# Mutating a minibinder against an S4 domain-containing protein

The target is an RNA-binding S4 domain-containing protein from Alphaproteobacteria.

Target sequence: MSREPKPQETELSASKARLDKWLWQARFFKSRGLAQALCRSGLLRVNGTSITKPDAHVGAGDILSFPYGRSVRVVQVIALPTRRGPPAEARLLYRDLTEQPEP

Starting minibinder, 87 residues: MSFEEQLREIRRLIRRLARLIEQEESSAAYHREVFRLGPRIAAKLLALLNRRDREGTASPAQQRRLKALTEMLLFLMIEFDEMIARQ

Structure prediction before any mutation:
């Protein structure tokens, strides 16, 4: 009878996700292309640093800020999903830090 | 096609998208048309962003215009989504 060893290499490589895919999976944008445009435009910051790289990645704990409508959304990444699920599942992927009164 | 010509094409498509969203229709055909056009514009923006990064020839003014066009597209698509949710 074998014991359960943990495969740690896979866990490390799964600790990051493409930022554009994550934004789409979290349902901030309805198409992957819109999320890609945001990530490459200089409009989005990760942990305070502006992102322009086409292959930018994020992990749990990272803080994102980006324009969304007429305001700026600030969110903390909570989880890295394997699929784009329904809206209720998507809301569990991040903690919204943007709470503000009327502008 | 020159960088400037690509900027003008994207601006024209964004203006077309803005006019389409202004129609405020709720049919499935209308919804599909907006969702088809938005990603098409995004693809053209991505191609131009890639060109900027590869060639390094865009002027600061052209880079500001590209950034502004990207922001406009994102704004319009979010405005459309919010409009649909209210219907």
């Amino acid at each position: 009878m074998s014991r359960e060893p943990k495969p740690q290499e896979t866990e490390l490589s799964a600790s990051k996700a493409r930022l554009d895919k994550w934004l789409w999976q979290a349902r901030f944008f309805k198409s992957r292309g819109l999320a890609q445009a945001l990530c490459r435009s200089g409009l989005l910051r990760v942990n305070g640093t502006s992102i322009t790289k086409p292959d930018a990645h994020v992990g749990a704990g990272d803080i994102l800020s980006f324009p969304y409508g007429r305001s700026v959304r600030v969110v903390q990444v909570i989880a890295l999903p394997t699929r784009r699920g329904p809206p209720a599942e998507a809301r569990l992927l991040y903690r919204d830090l943007t709470e503000q009164p009327e502008p | 096609m020159s960088f400037e010509e690509q900027l003008r094409e994207i601006r024209r498509l964004i203006r077309r998208l803005a006019r389409l969203i202004e129609q405020e229709e709720s049919s499935a055909a209308y919804h599909r048309e907006v969702f088809r056009l938005g990603p098409r514009i995004a693809a053209k923006l991505l191609a131009l962003l890639n060109r900027r990064d590869r060639e390094g020839t865009a002027s600061p003014a052209q880079q500001r215009r590209l950034k502004a066009l990207t922001e406009m597209l994102l704004f319009l698509m979010i405005e459309f989504d919010e409009m649909i949710a209210r219907q």

The site includes the target's helical residues L34, Q36, A37, L38, R40 and S41, strand residue Y68, and loop residues F29, K30, S31, L43, G69 and R70. The binder meets it with helices 2 and 3.

All structures and binding effects here are computed, not measured in a laboratory. Each trial is compared with the working design, the best variant so far.

## Trial 1: M72R

Problem: Rate M72R: does it help, hurt or make no difference?

Solution: It is predicted to help, and joins the working design. Neither side chain at this helix 3 position has a steady contact with the target, so contacts don't explain the gain.

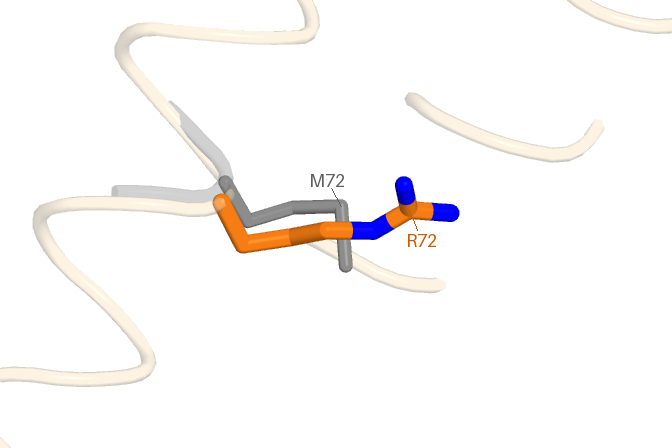
M72R, with the old side chain gray and the new orange; target residues, blue in close-ups, are too distant to appear. These views use one predicted model apiece and draw its polar contacts as dashes; a bond that most other predictions lack is treated as absent in the text.

## Trial 2: L74A

Problem: How is binding affected by L74A?

Solution: Negatively, by prediction, so L74 stays. This helix 3 leucine rests against target F29, L34 and L38. With alanine, the binder sits differently and position 74 meets target A88 and R91, suggesting that leucine anchors the original arrangement.

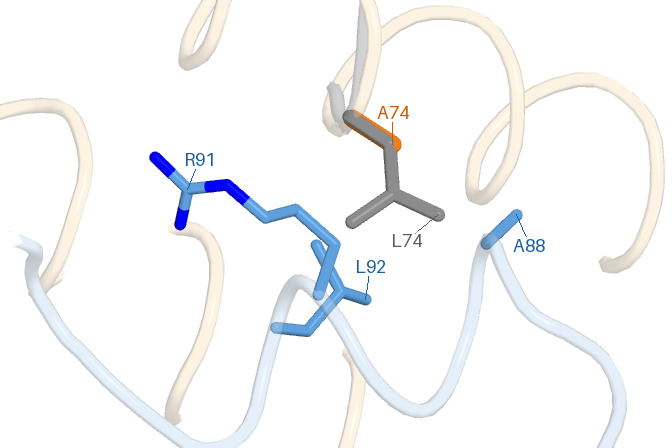
L74A near target A88, R91 and L92, with the old binder overlaid on the new pose.

## Trial 3: E79I

Problem: What is E79I likely to do to binding?

Solution: Likely nothing, as modelled, and E79 stays. Helix 3 trades a salt bridge with target R70 for nonpolar contact with the same arginine, perhaps an even exchange.

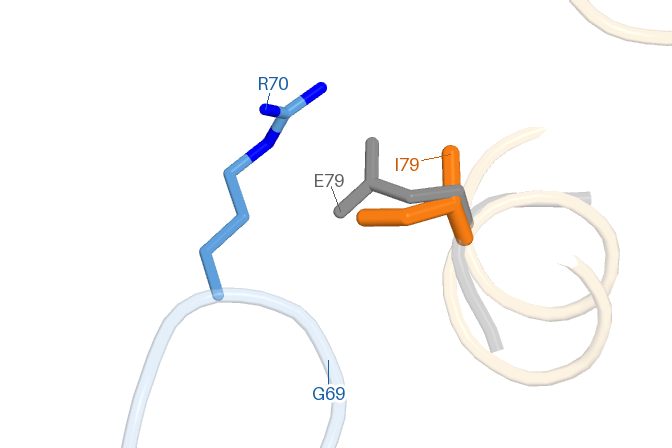
E79I beside target G69 and R70.

## Trial 4: R52D

Problem: Should R52D go into the affinity-maturation round?

Solution: No; it is predicted to undermine binding severely. On helix 2, R52 hydrogen-bonds to the backbone of target R40, while the variant has no reliable placement. Aspartate is shorter and cannot donate such a bond, which may contribute.

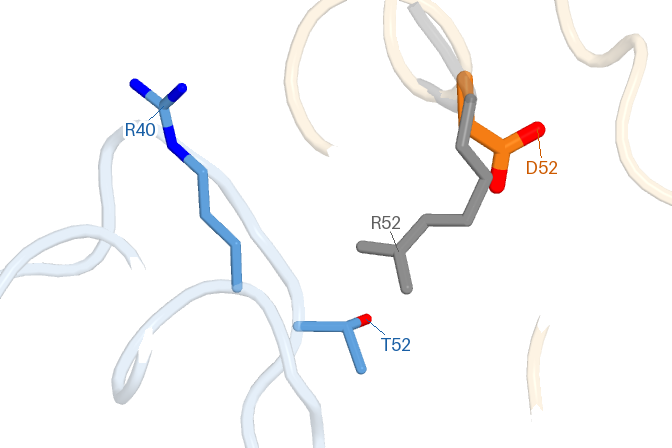
R52D overlaid on the earlier pose, near target R40 and T52.

## Trial 5: L49Y

Problem: Would ordering L49Y give me a better binder than I have now?

Solution: Yes, a far better one by prediction, and it is carried forward. On helix 2, leucine touches target A37 and R40; tyrosine lies against R40 and S41 and adds a backbone hydrogen bond to R40. Its broad ring may suit the long arginine side chain. The gain comes although binder R52 loses its bond to R40 and binder T70 leaves target L43.

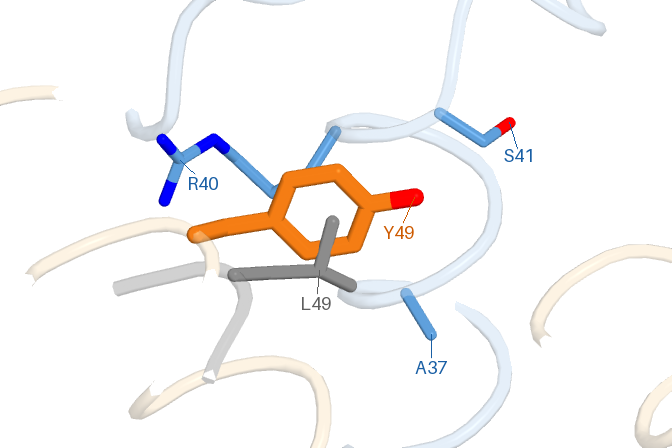
L49Y beside target A37, R40 and S41.

## Trial 6: K67W

Problem: Is K67W helpful, harmful or neutral?

Solution: Very harmful, the prediction says, so K67 stays. This helix 3 lysine lies against target L43, whereas the variant settles into no dependable position. A rigid indole may not fit where a flexible chain does.

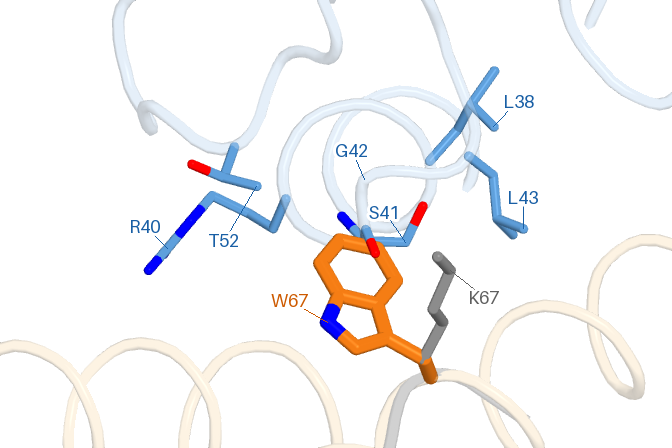
K67W overlaid on the earlier pose, near target S41, G42 and L43.

## Trial 7: D53Y/I78F

Problem: How does binding respond to D53Y/I78F?

Solution: Negatively, as computed, and neither is kept. On helix 2, position 53 swaps a salt bridge with target R40 for contact with target P54. On helix 3, position 78 keeps target Y68 and G69 but loses F29. Binder A42 also leaves target L34. Either mutation could be responsible.

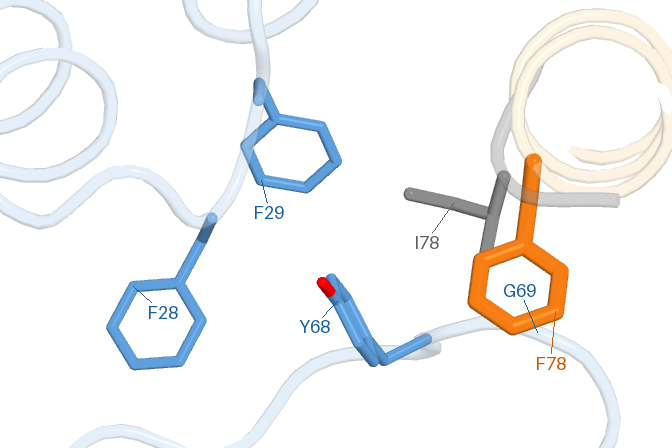
I78F among target F28, F29, Y68 and G69.

## Trial 8: Y49F/K67H

Problem: What is Y49F/K67H likely to do to binding?

Solution: It is expected to diminish it greatly, so both are dropped. Binder F49 holds target R40 but loses S41, while H67 leaves target L43 to touch S41 and hydrogen-bond to its backbone. Binder A42 and L46 lose target L34 and A37, respectively. Helix 2 may be seated less well, though neither mutation can be singled out.

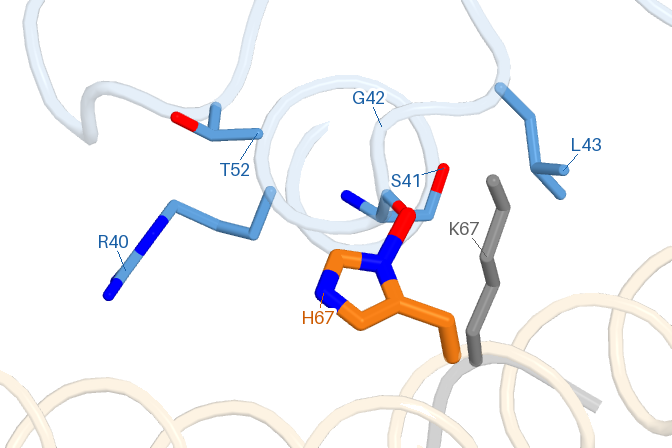
K67H near target S41, G42 and L43.

## Trial 9: F75H

Problem: Does F75H belong in the affinity-maturation round?

Solution: No; modelled binding falls sharply. On helix 3, phenylalanine covers target G69 and R70. Histidine keeps only R70, and binder I78 loses target F29. The smaller, more polar ring probably covers this loop less well.

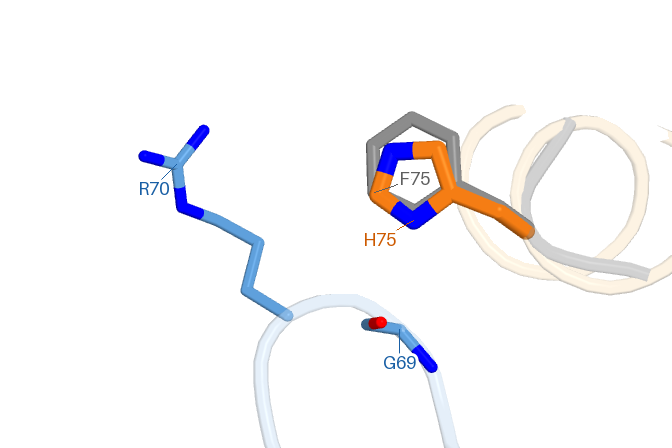
F75H beside target G69 and R70.

## Trial 10: L74W

Problem: Would ordering L74W give me a better binder?

Solution: No, a far worse one is predicted, so L74 remains. Leucine fits among target F29, L34 and L38, but the tryptophan variant cannot be placed with confidence. This hydrophobic patch seems to need an intermediate size, between alanine and tryptophan.

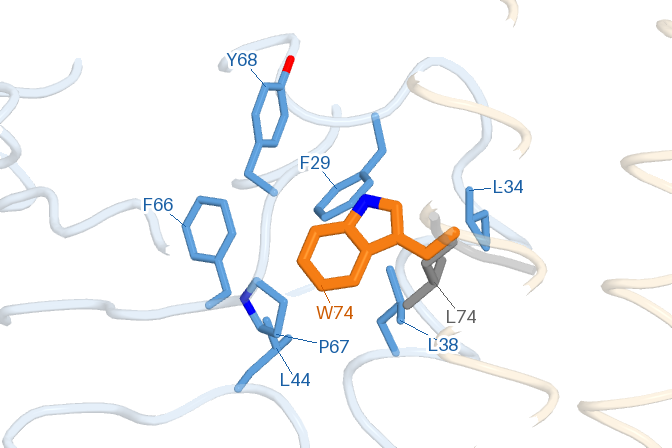
L74W with target F29, L34, L38 and their neighbours.

## Trial 11: P39D/I78V

Problem: Rate P39D/I78V: helpful, harmful or neutral?

Solution: Helpful, by prediction, and both enter the working design. On helix 2, proline only grazes target S31, whereas aspartate hydrogen-bonds to it. Binder V78 keeps isoleucine's contacts with target F29, Y68 and G69. The new bond or the removal of a helical proline could matter, but the two mutations' effects are not separated.

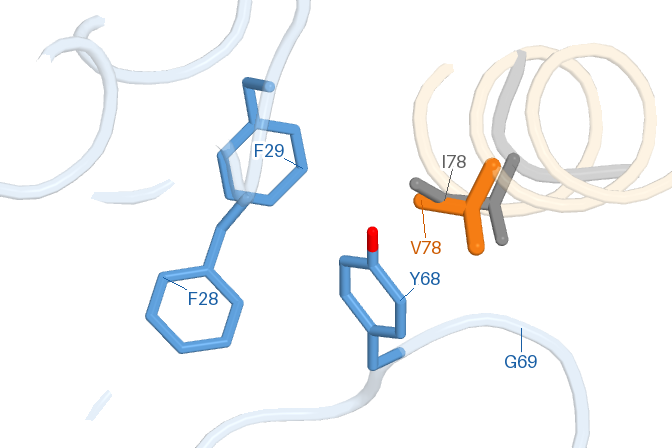
I78V among target F28, F29, Y68 and G69.

## Trial 12: F35N

Problem: How is binding affected by F35N?

Solution: It isn't really, as modelled, and F35 stays. This helix 2 ring leans on target K30, which asparagine scarcely reaches, and binder V78 loses target F29. Neither contact appears essential here.

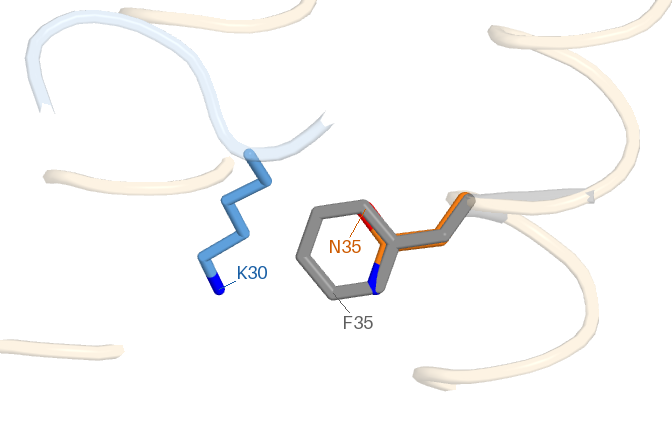
F35N beside target K30.

## Trial 13: F75Y

Problem: What is the likely effect of F75Y on binding?

Solution: Essentially none is predicted, so F75 remains. Both rings cover target G69 and R70. Given the histidine result, a six-membered aromatic ring seems to matter, while the hydroxyl adds little.

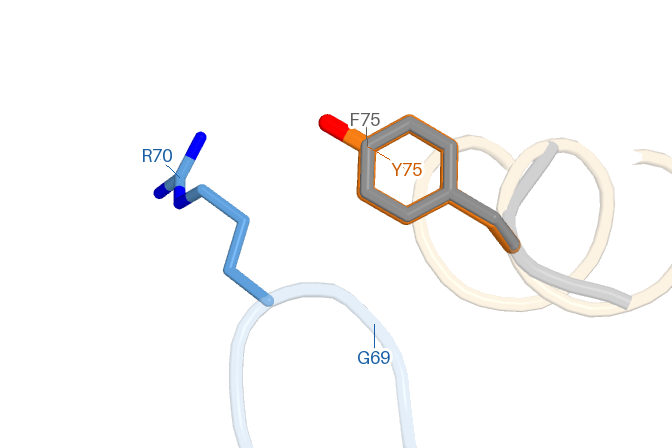
F75Y beside target G69 and R70.

## Trial 14: E71F

Problem: Should E71F go into the affinity-maturation round?

Solution: It is optional; computed binding seems unaffected, and E71 stays. On helix 3, phenylalanine keeps glutamate's contact with target L43 and also reaches P67, but the extra nonpolar contact brings no evident benefit.

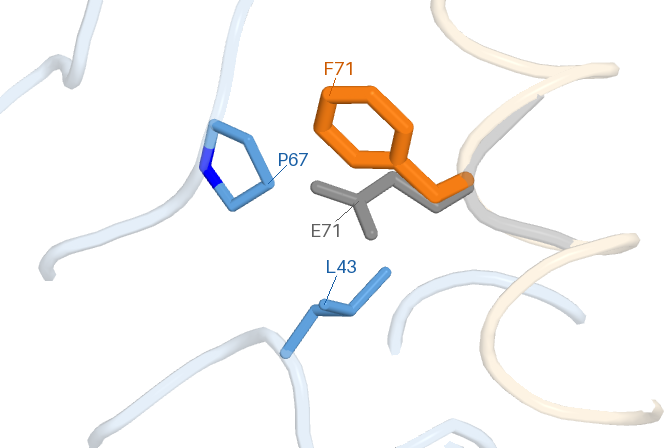
E71F beside target L43 and P67.

## Trial 15: F35L/E82K

Problem: Would ordering F35L/E82K improve on my current binder?

Solution: No, an equivalent binder is expected, and neither is kept. Binder L35 still rests on target K30. On helix 3, E82 only skims target Y68, and lysine is similarly remote from Y68, G69 and R70. Binder V78 loses target F29, and binder D81 its salt bridge with K30, without evident net cost.

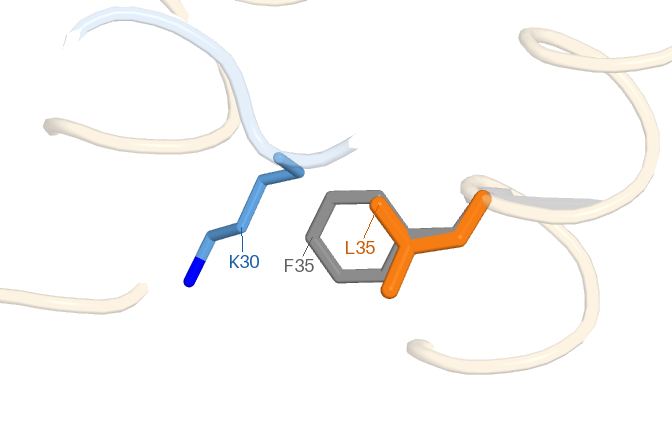
F35L beside target K30.

## Trial 16: Y49F/N50D

Problem: Does Y49F/N50D help, hurt or do neither?

Solution: Neither, by prediction, so the working design stands. Binder F49 retains target R40 and S41 and makes a backbone hydrogen bond to R40. Its neighbour at position 50 turns a hydrogen bond with R40 into a salt bridge. The tyrosine hydroxyl may be dispensable, or aspartate may offset its loss.

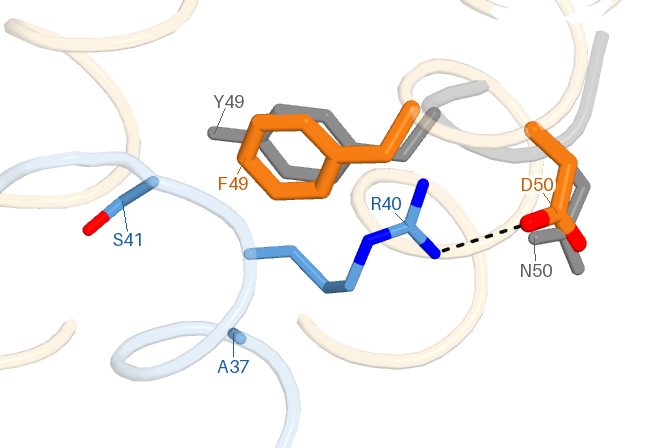
Y49F/N50D near target A37, R40 and S41.

## Trial 17: V78Y

Problem: How does V78Y affect binding?

Solution: Hardly at all, as computed, and V78 stays. Tyrosine keeps target Y68 and G69 but gives up F29. The position seems to have room for a ring without profiting from one.

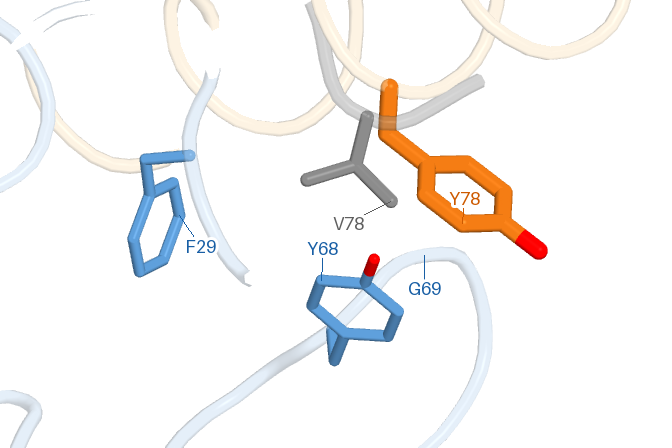
V78Y among target F29, Y68 and G69.

## Trial 18: G38M/T70Y

Problem: What is G38M/T70Y likely to do to binding?

Solution: A large loss is predicted, and neither is kept. On helix 2, position 38 only brushes target L34, before and after. On helix 3, T70 touches target A37 and S41; tyrosine adds L38 and L43 and hydrogen-bonds to the backbones of L34 and L38.

Binder L74 trades target L34 and L38 for P67, binder M77 trades L34 for F29, and binder Y49 gains a backbone hydrogen bond to target R40. The new ring may displace the leucine anchor, though neither mutation is tested alone.

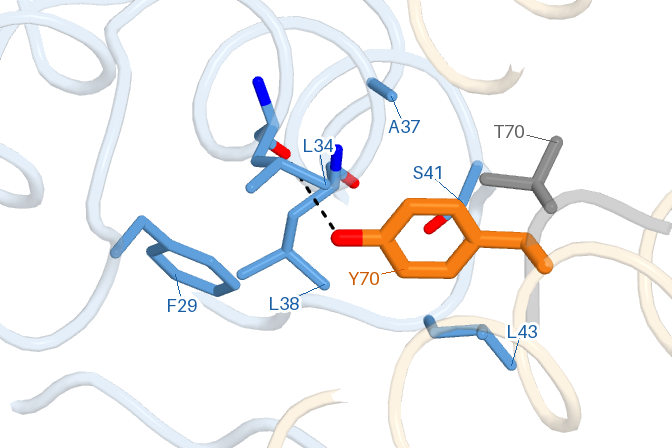
T70Y among target L34, A37, L38, S41 and L43.

## Trial 19: E71N

Problem: Is E71N worth including in affinity maturation?

Solution: It is optional; predicted binding is about the same, and E71 remains. Asparagine touches target L43 as glutamate does, so the negative charge appears unnecessary.

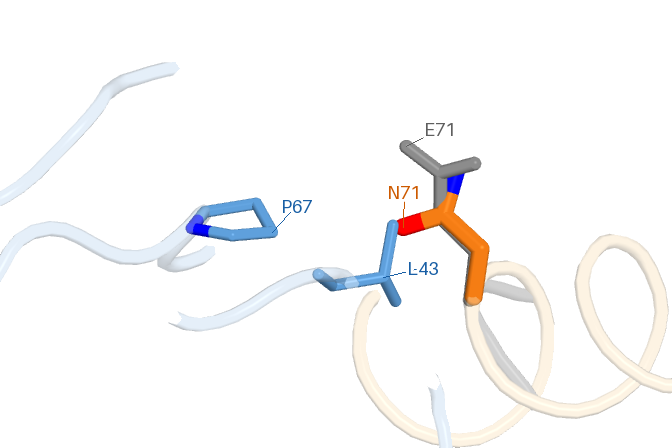
E71N beside target L43 and P67.

## The final design: P39D/L49Y/M72R/I78V

The best design overall carries these four mutations and is predicted to bind far better than the start, with a confidently modelled interface.

Final sequence: MSFEEQLREIRRLIRRLARLIEQEESSAAYHREVFRLGDRIAAKLLALYNRRDREGTASPAQQRRLKALTERLLFLMVEFDEMIARQ

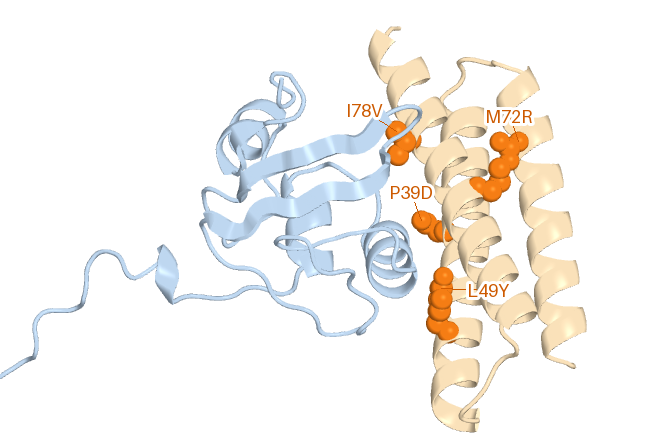
The final complex, with the target pale blue, the binder pale orange and the side chains of P39D/L49Y/M72R/I78V as orange spheres.

## What this target wants from a binder

The predictions favor a closely fitted hydrophobic centre on helix 3. Binder position 74 suits leucine against target F29, L34 and L38, and position 75 suits phenylalanine or tyrosine over target G69 and R70. On helix 2, they favor an aromatic ring at 49 against target R40 and S41, with binder N50 and D53 nearby as polar partners for R40. Binder D39, bonded to target S31, is favored together with V78, and R72 helps for reasons the contacts don't reveal. Binder positions 35, 71, 78 and 79 tolerate some variety.

The predictions argue against much smaller or larger side chains at binder position 74, histidine at 75, aspartate at 52 and tryptophan at 67. They also disfavor the pairs D53Y/I78F, Y49F/K67H and G38M/T70Y, the last suggesting that added contacts are worth little if they unseat the hydrophobic centre.